Designing a minibinder against an ASCH domain-containing protein

A methionine on a helix of the target, an ASCH domain-containing protein, marked the place where the first and third helices of a 76-residue minibinder came to rest. Every structure and outcome we discuss here came from a model's prediction, and none from an experiment.

The target sequence: MKKIMFNDQYGLTEAVLDGRKTQTRRIAYKEPFKYYCNCGFFTEGKDKGKLAINDGNEIVAKSTYKIGEVVAVAQRYSDIPFIEEIHPSINTSEGWSNKMFVKSDLMPHQIMITNIRCERLQDISTDDCMKEGIFCSHIEGVHDAYSYDATNDSKRKKWWYRTPIEAYKMLSCKLHLHWGSNPLVFVYDFVQVKTIIQFI

The starting binder: DEDEEKIKKEMRRLLWQLQQEGPGNKEKTKEILDQFFEAVKGLDLDSEEFLEIAQNLSPEVRKLFWKRYDKFLAEQ

The predicted pose of the binder on its target:
């Protein structure tokens, strides 16, 4: 089972686990020239169900994940309740504090990839900004406000924007997606697979 | 894949070296970063994985990491 990572500094893992984030963008092809690119799914072999980008000459990118694939949401072992009771000495693992080194079979949460498409990063819609986990709050007597910080904590100081797209633009900069170059991205839609944490 | 596991071991070693580097050894840090980004060409790392790696680095090393990452993206 593959892992998928979300940023913890801006609460994106929390937003996925809470069901607020159902979509993620990943850089597919950073080309400054606007050429015709065609996208299509692999229909056979080991890459069946992955989306490919062709620049007119060759495949220049393929998606990491497949449609229908179940992938583990990466969490640090230190963030998983009761992990030391189930796996003694897990706190000596590099995965204790670093999600790069966690094992997918120890992750309590999974998502299923339901759709993959290719878009330019700046073509993100207002609705898709919300699916990316942009946090909305109503400022009494003013208007709705939006933040790239998806953390659901009333004590958290956040920076607020007037539109979801302004907030997502800032998130994209924090995530190093290179908003200004408007790269091609893979857009993954997903649903949470319900997993009951078993107490032994 | 055995080749992928070899690349992951090299990536882990280079990340450990980066974490040991202090702010005063910029030239050594740049050498390690060049090796790291060359090694990970054989892996299917996405933008969030690079972000996770960077966030485990010191602020000074992280700045150099992002500068080198921009070059890596332009080479693809």

That methionine was Met100. Elsewhere on the target, a binder loop reached Arg26 and Thr64, and the fourth helix lay against His176 and His178.

Trial 1. We began with D46W, at a loop aspartate that formed a salt bridge with target Arg26. The variant scored below the starting design, which remained the running best. Tryptophan lay against target Arg26 and Ile27 and hydrogen-bonded to Thr64, but this apparently did not repay the lost charge pair.

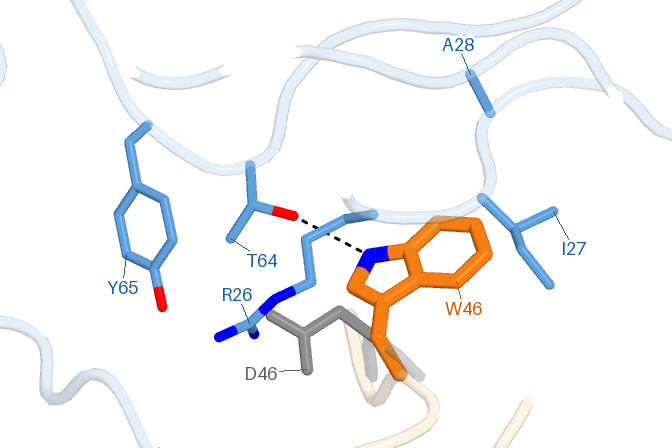
D46W is shown with the old side chain in gray, the new one in orange, and target residues including Arg26, Ile27 and Thr64 in blue. In every panel, a dashed line is a polar contact in that particular model; a bond that most other predictions lack is treated as absent in the text.

Trial 2. K8Y replaced a first-helix lysine that had no lasting contact with the target. The substitution was predicted to strengthen binding and joined the running best. Tyrosine only grazed target Met100, and some contacts elsewhere were lost, so the interface offered no clear explanation.

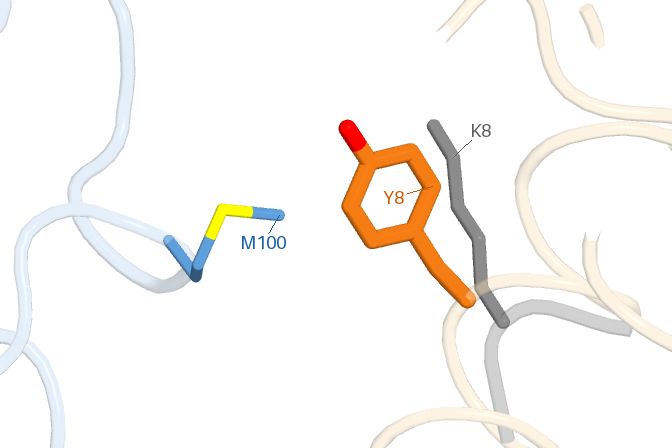
K8Y is shown beside target Met100.

Trial 3. In the third helix, Q55D changed a glutamine that hydrogen-bonded to target Gln9. It scored about level with the running best and was not kept. The shorter aspartate merely brushed target Asn7 and Gln9, suggesting that the hydrogen bond had contributed little.

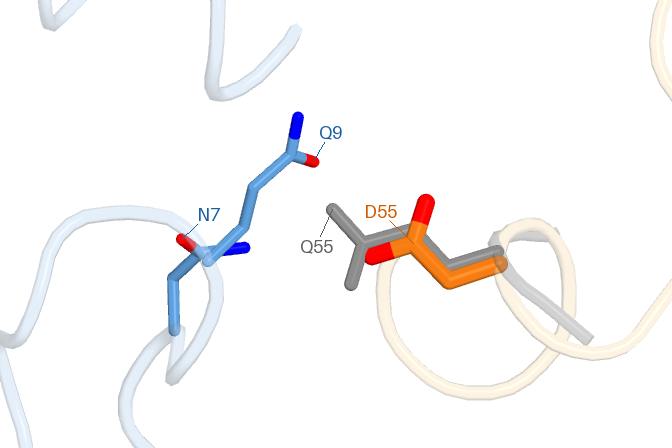
Q55D is shown with target Asn7 and Gln9.

Trial 4. W66S put serine in place of the fourth-helix tryptophan that rested on target His176. This was predicted to destabilize the complex severely. The binder could no longer be placed reliably, perhaps because the broad ring had supported the interface, the binder's own fold, or both.

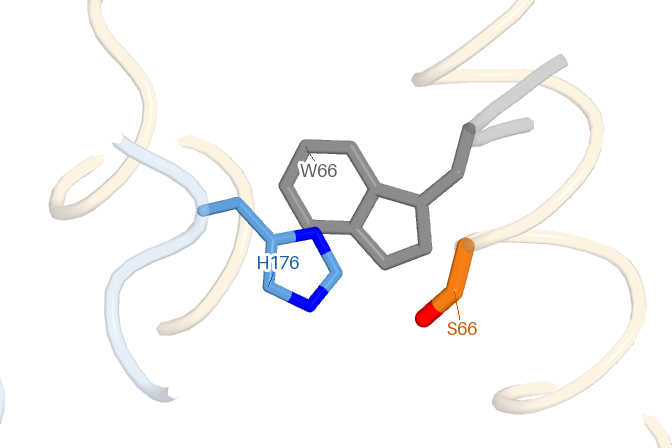
W66S is shown next to target His176.

Trial 5. With D46L we returned to the aspartate paired with target Arg26. The result was far inferior by the score, and no dependable binding geometry emerged. Leucine has roughly the size of aspartate without its charge, so this result, like the tryptophan one, pointed to the salt bridge.

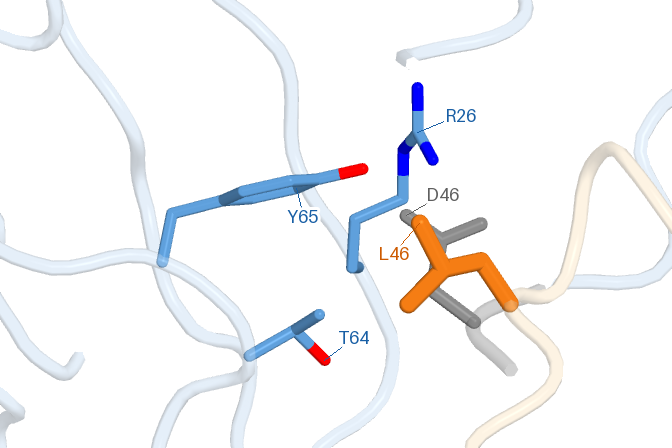
D46L is shown with target Arg26, Thr64 and Tyr65.

Trial 6. In the same loop, D44A removed an aspartate that hydrogen-bonded to target Thr64 and formed a salt bridge with Lys50. Predicted binding hardly changed, and the running best stood. Alanine made no persistent contact, while binder Glu52 regained a hydrogen bond to the backbone of target Lys99. This loop charge seemed dispensable.

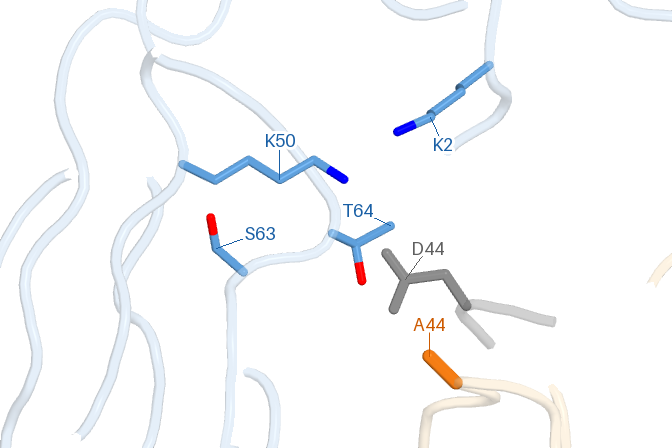
D44A is shown with target Lys2, Lys50, Ser63 and Thor64.

Trial 7. W66Q exchanged the tryptophan on target His176 for glutamine. The variant was expected to be a much weaker binder. Glutamine scarcely reached the histidine, and contacts changed elsewhere along the interface. Together with the serine result, this suggested that a smaller polar side chain could not stand in for the aromatic ring.

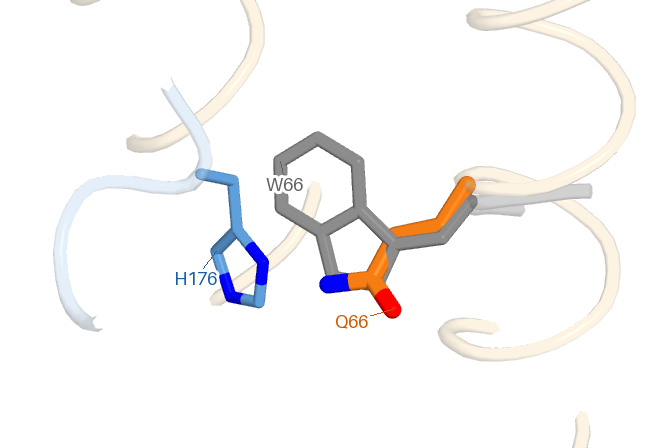
W66Q is shown beside target His176.

Trial 8. E49Q neutralized a third-helix glutamate lying against target Met5 and Met100. The score was essentially unmoved, so glutamate stayed. Glutamine touched the same methionines, which implied that shape mattered more than charge here.

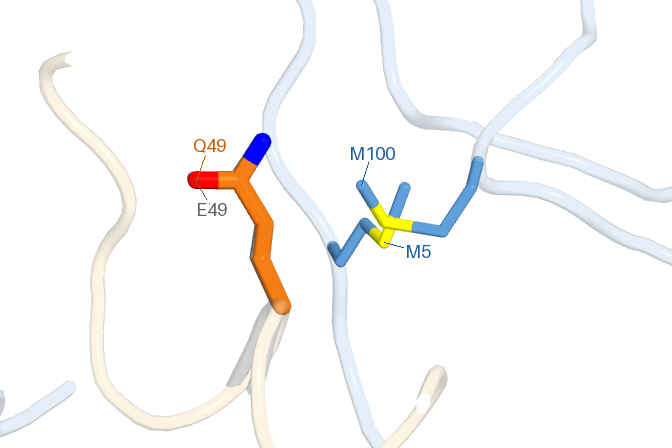
E49Q is shown with target Met5 and Met100.

Trial 9. L51F enlarged a third-helix leucine that contacted target Asn7 and Leu175. It roughly tied with the running best and was set aside. Phenylalanine kept target Asn7 and traded Leu175 for Gln9 and His176, apparently an even exchange of packing.

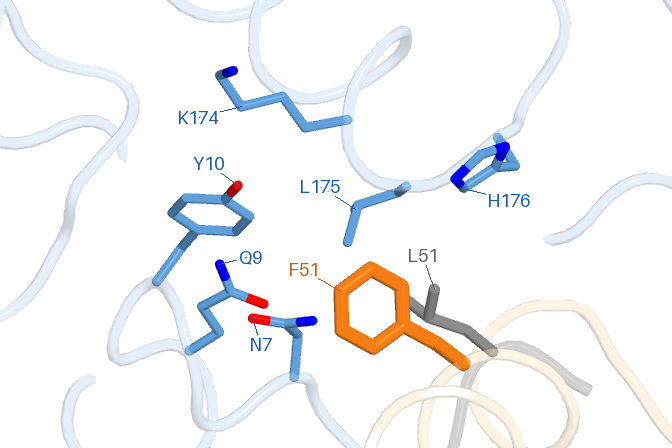
L51F is shown with target residues including Asn7, Gln9, Leu175 and His176.

Trial 10. L51R placed arginine at that same leucine position, against target Asn7 and Leu175. It scored far below the running best. The predicted arrangement was too uncertain to read contacts from, but a plausible cause was the cost of confining a charge where nonpolar side chains had fitted.

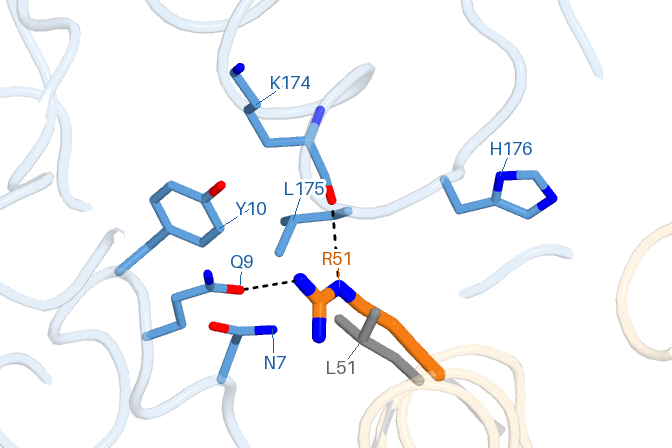
L51R is shown with target residues including Asn7, Lys174 and Leu175.

Trial 11. E48Y replaced a third-helix glutamate that leaned on target Met5 and Arg26. The substitution was predicted to stabilize the complex and was carried forward with K8Y. Tyrosine retained those contacts and added target Phe6, Asn7, Leu12 and Leu175. Its ring probably filled this largely hydrophobic patch better than a carboxylate, which is costly to remove from water.

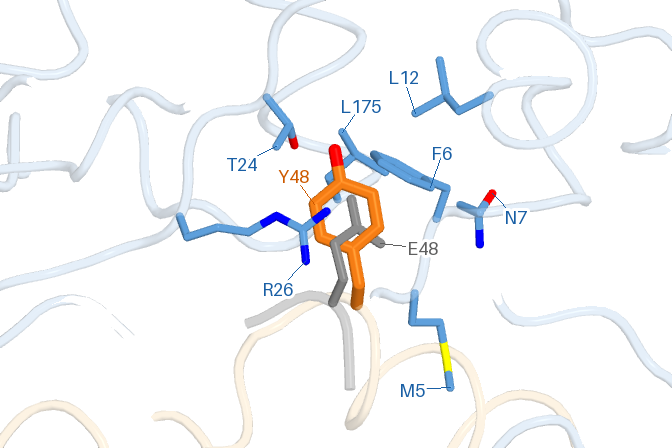
E48Y is shown among target Met5, Phe6, Asn7, Leu12, Thr24, Arg26 and Leu175.

Trial 12. Back in the first helix, R12L changed an arginine that formed a salt bridge with target Glu94 and touched Phe101. This variant was superior by the score and became the running best. Leucine settled against target Met100 and Phe101, while binder Leu15 gained contact with Met100 and binder Trp16 hydrogen-bonded to target Glu94. The added nonpolar packing, with a new partner for that glutamate, likely outweighed the salt bridge.

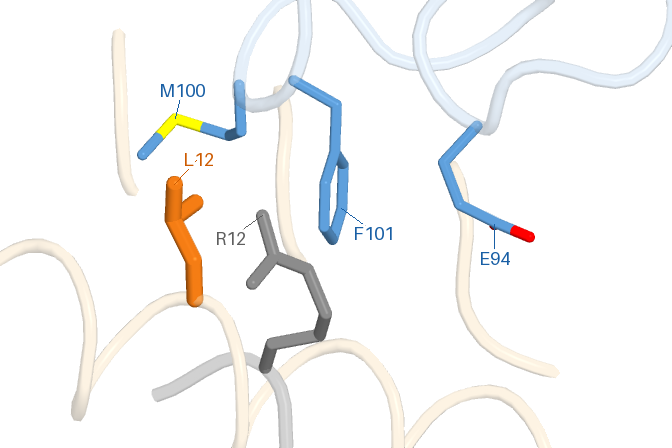
R12L is shown with target Glu94, Met100 and Phe101.

Trial 13. One helical turn along, L15Y altered the leucine that now rested on target Met100 and Phe101. It was predicted to weaken binding. Tyrosine kept those partners and added a hydrogen bond to target Asn98, but binder Ser47 and Leu51 lost contacts around target Leu175 and His176. The larger ring may have eased the third helix away from that patch.

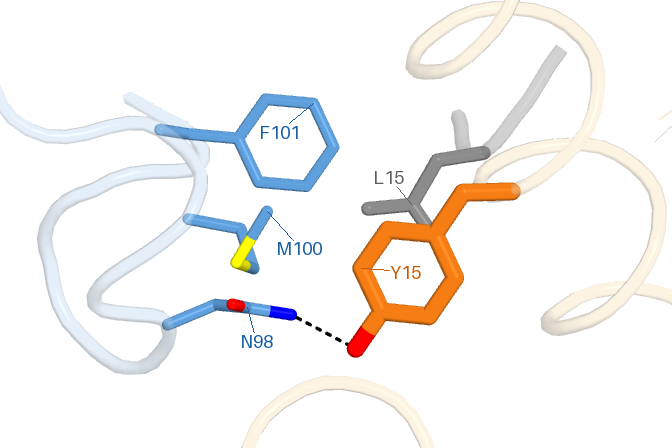
L15Y is shown with target Asn98, Met100 and Phe101.

Trial 14. N56H swapped a third-helix asparagine that touched target Asn98 for histidine. The complex was predicted to be about as stable as before, and asparagine was retained. Histidine stayed on target Asn98 and hydrogen-bonded to the Ser97 backbone, while binder Glu52 lost its salt bridge with target Lys99. The gains and the loss may have cancelled.

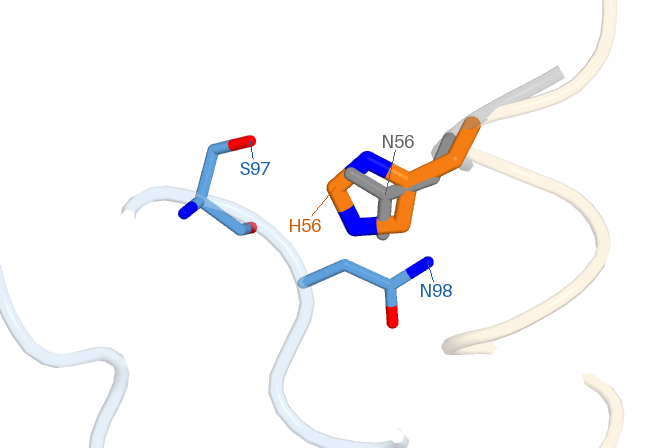
N56H is shown beside target Ser97 and Asn98.

Trial 15. L12E put glutamate in place of binder Leu12, which lay on target Met100 and Phe101. The variant scored below the running best. Glutamate still touched Phe101 but sat near the like charge of target Glu94, and binder Trp16 lost its hold on that residue. Repulsion and reduced packing on Met100 were the likely costs.

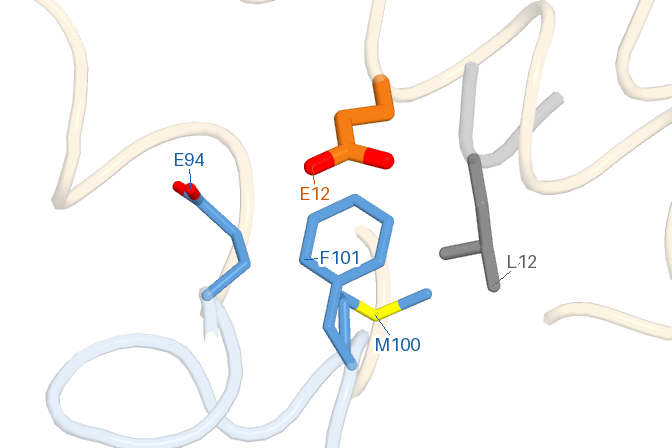
L12E is shown with target Glu94, Met100 and Phe101.

Trial 16. N56S shortened the asparagine that met target Asn98. Binding was predicted to weaken sharply. Serine made only glancing contact there, and binder Trp16, Gln19 and Ser47 lost hydrogen bonds to the target. Since histidine had been tolerated, the position seemed to need enough length to reach Asn98.

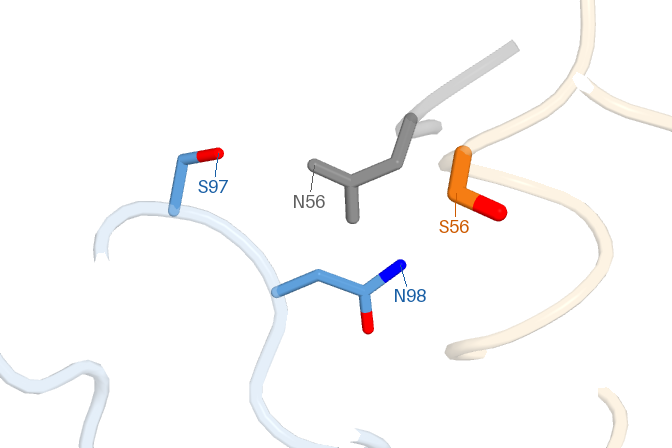
N56S is shown beside target Ser97 and Asn98.

Trial 17. E52R reversed the charge of a third-helix glutamate that lay against target Met5 and Met100, near the like-charged Asp8, and held target Lys99 by a salt bridge and a backbone hydrogen bond. A far weaker binder was expected. Arginine only skimmed target Met5, Asn98 and Lys99, the binder shifted, and its Leu12 and Leu15 lost contact with target Met100. A long positive side chain probably could not settle beside the lysine.

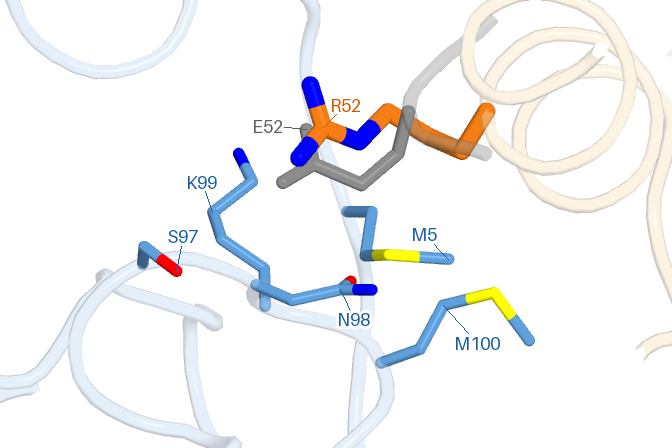
E52R is shown with target Met5, Ser97, Asn98, Lys99 and Met100.

Trial 18. I53Y replaced the neighboring isoleucine, which sat against target Met100. The substitution was predicted to destabilize the complex greatly. Tyrosine found no stable target contact, the binder moved, and its first helix lost packing against target Glu94, Met100 and Phe101. The ring was presumably too bulky for the space beside the methionine.

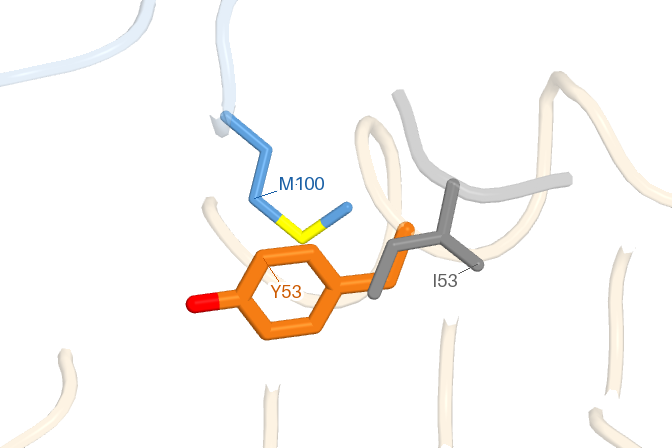
I53Y is shown next to target Met100.

The best design overall was K8Y+R12L+E48Y, which scored far above the start and had a confidently predicted interface.

Its sequence: DEDEEKIYKEMLRLLWQLQQEGPGNKEKTKEILDQFFEAVKGLDLDSYEFLEIAQNLSPEVRKLFWKRYDKFLAEQ

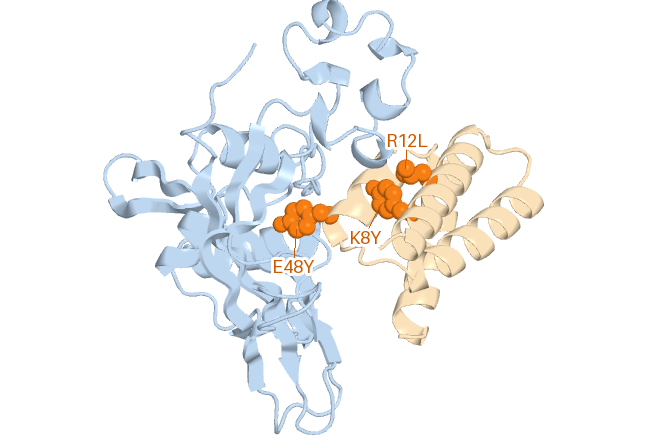
The whole final complex is shown with the target in pale blue, the binder in pale orange, and the side chains that differ from the start as orange spheres.

So what did this target want from a binder? The predictions favored a close nonpolar fit around target Met100 and Phe101, supplied by binder Met11, Leu12, Leu15 and Ile53. They favored aromatic rings at particular places: binder Tyr48 in the patch around target Met5, Phe6 and Leu175, and binder Trp66 on target His176. Tyrosine was also preferred to lysine at binder position 8, for no evident structural reason.

Among the binder's polar residues, the predictions favored Asp46 facing target Arg26, Glu52 facing target Lys99, and a side chain at position 56 long enough to meet target Asn98. Binder positions 44, 49 and 55 tolerated the substitutions tried, and position 51 accepted either leucine or phenylalanine. The changes to avoid, by these predictions, were tyrosine at binder positions 15 or 53, a hydrophobic replacement at 46, arginine at 51 or 52, glutamate at 12, and smaller polar side chains at 56 or 66.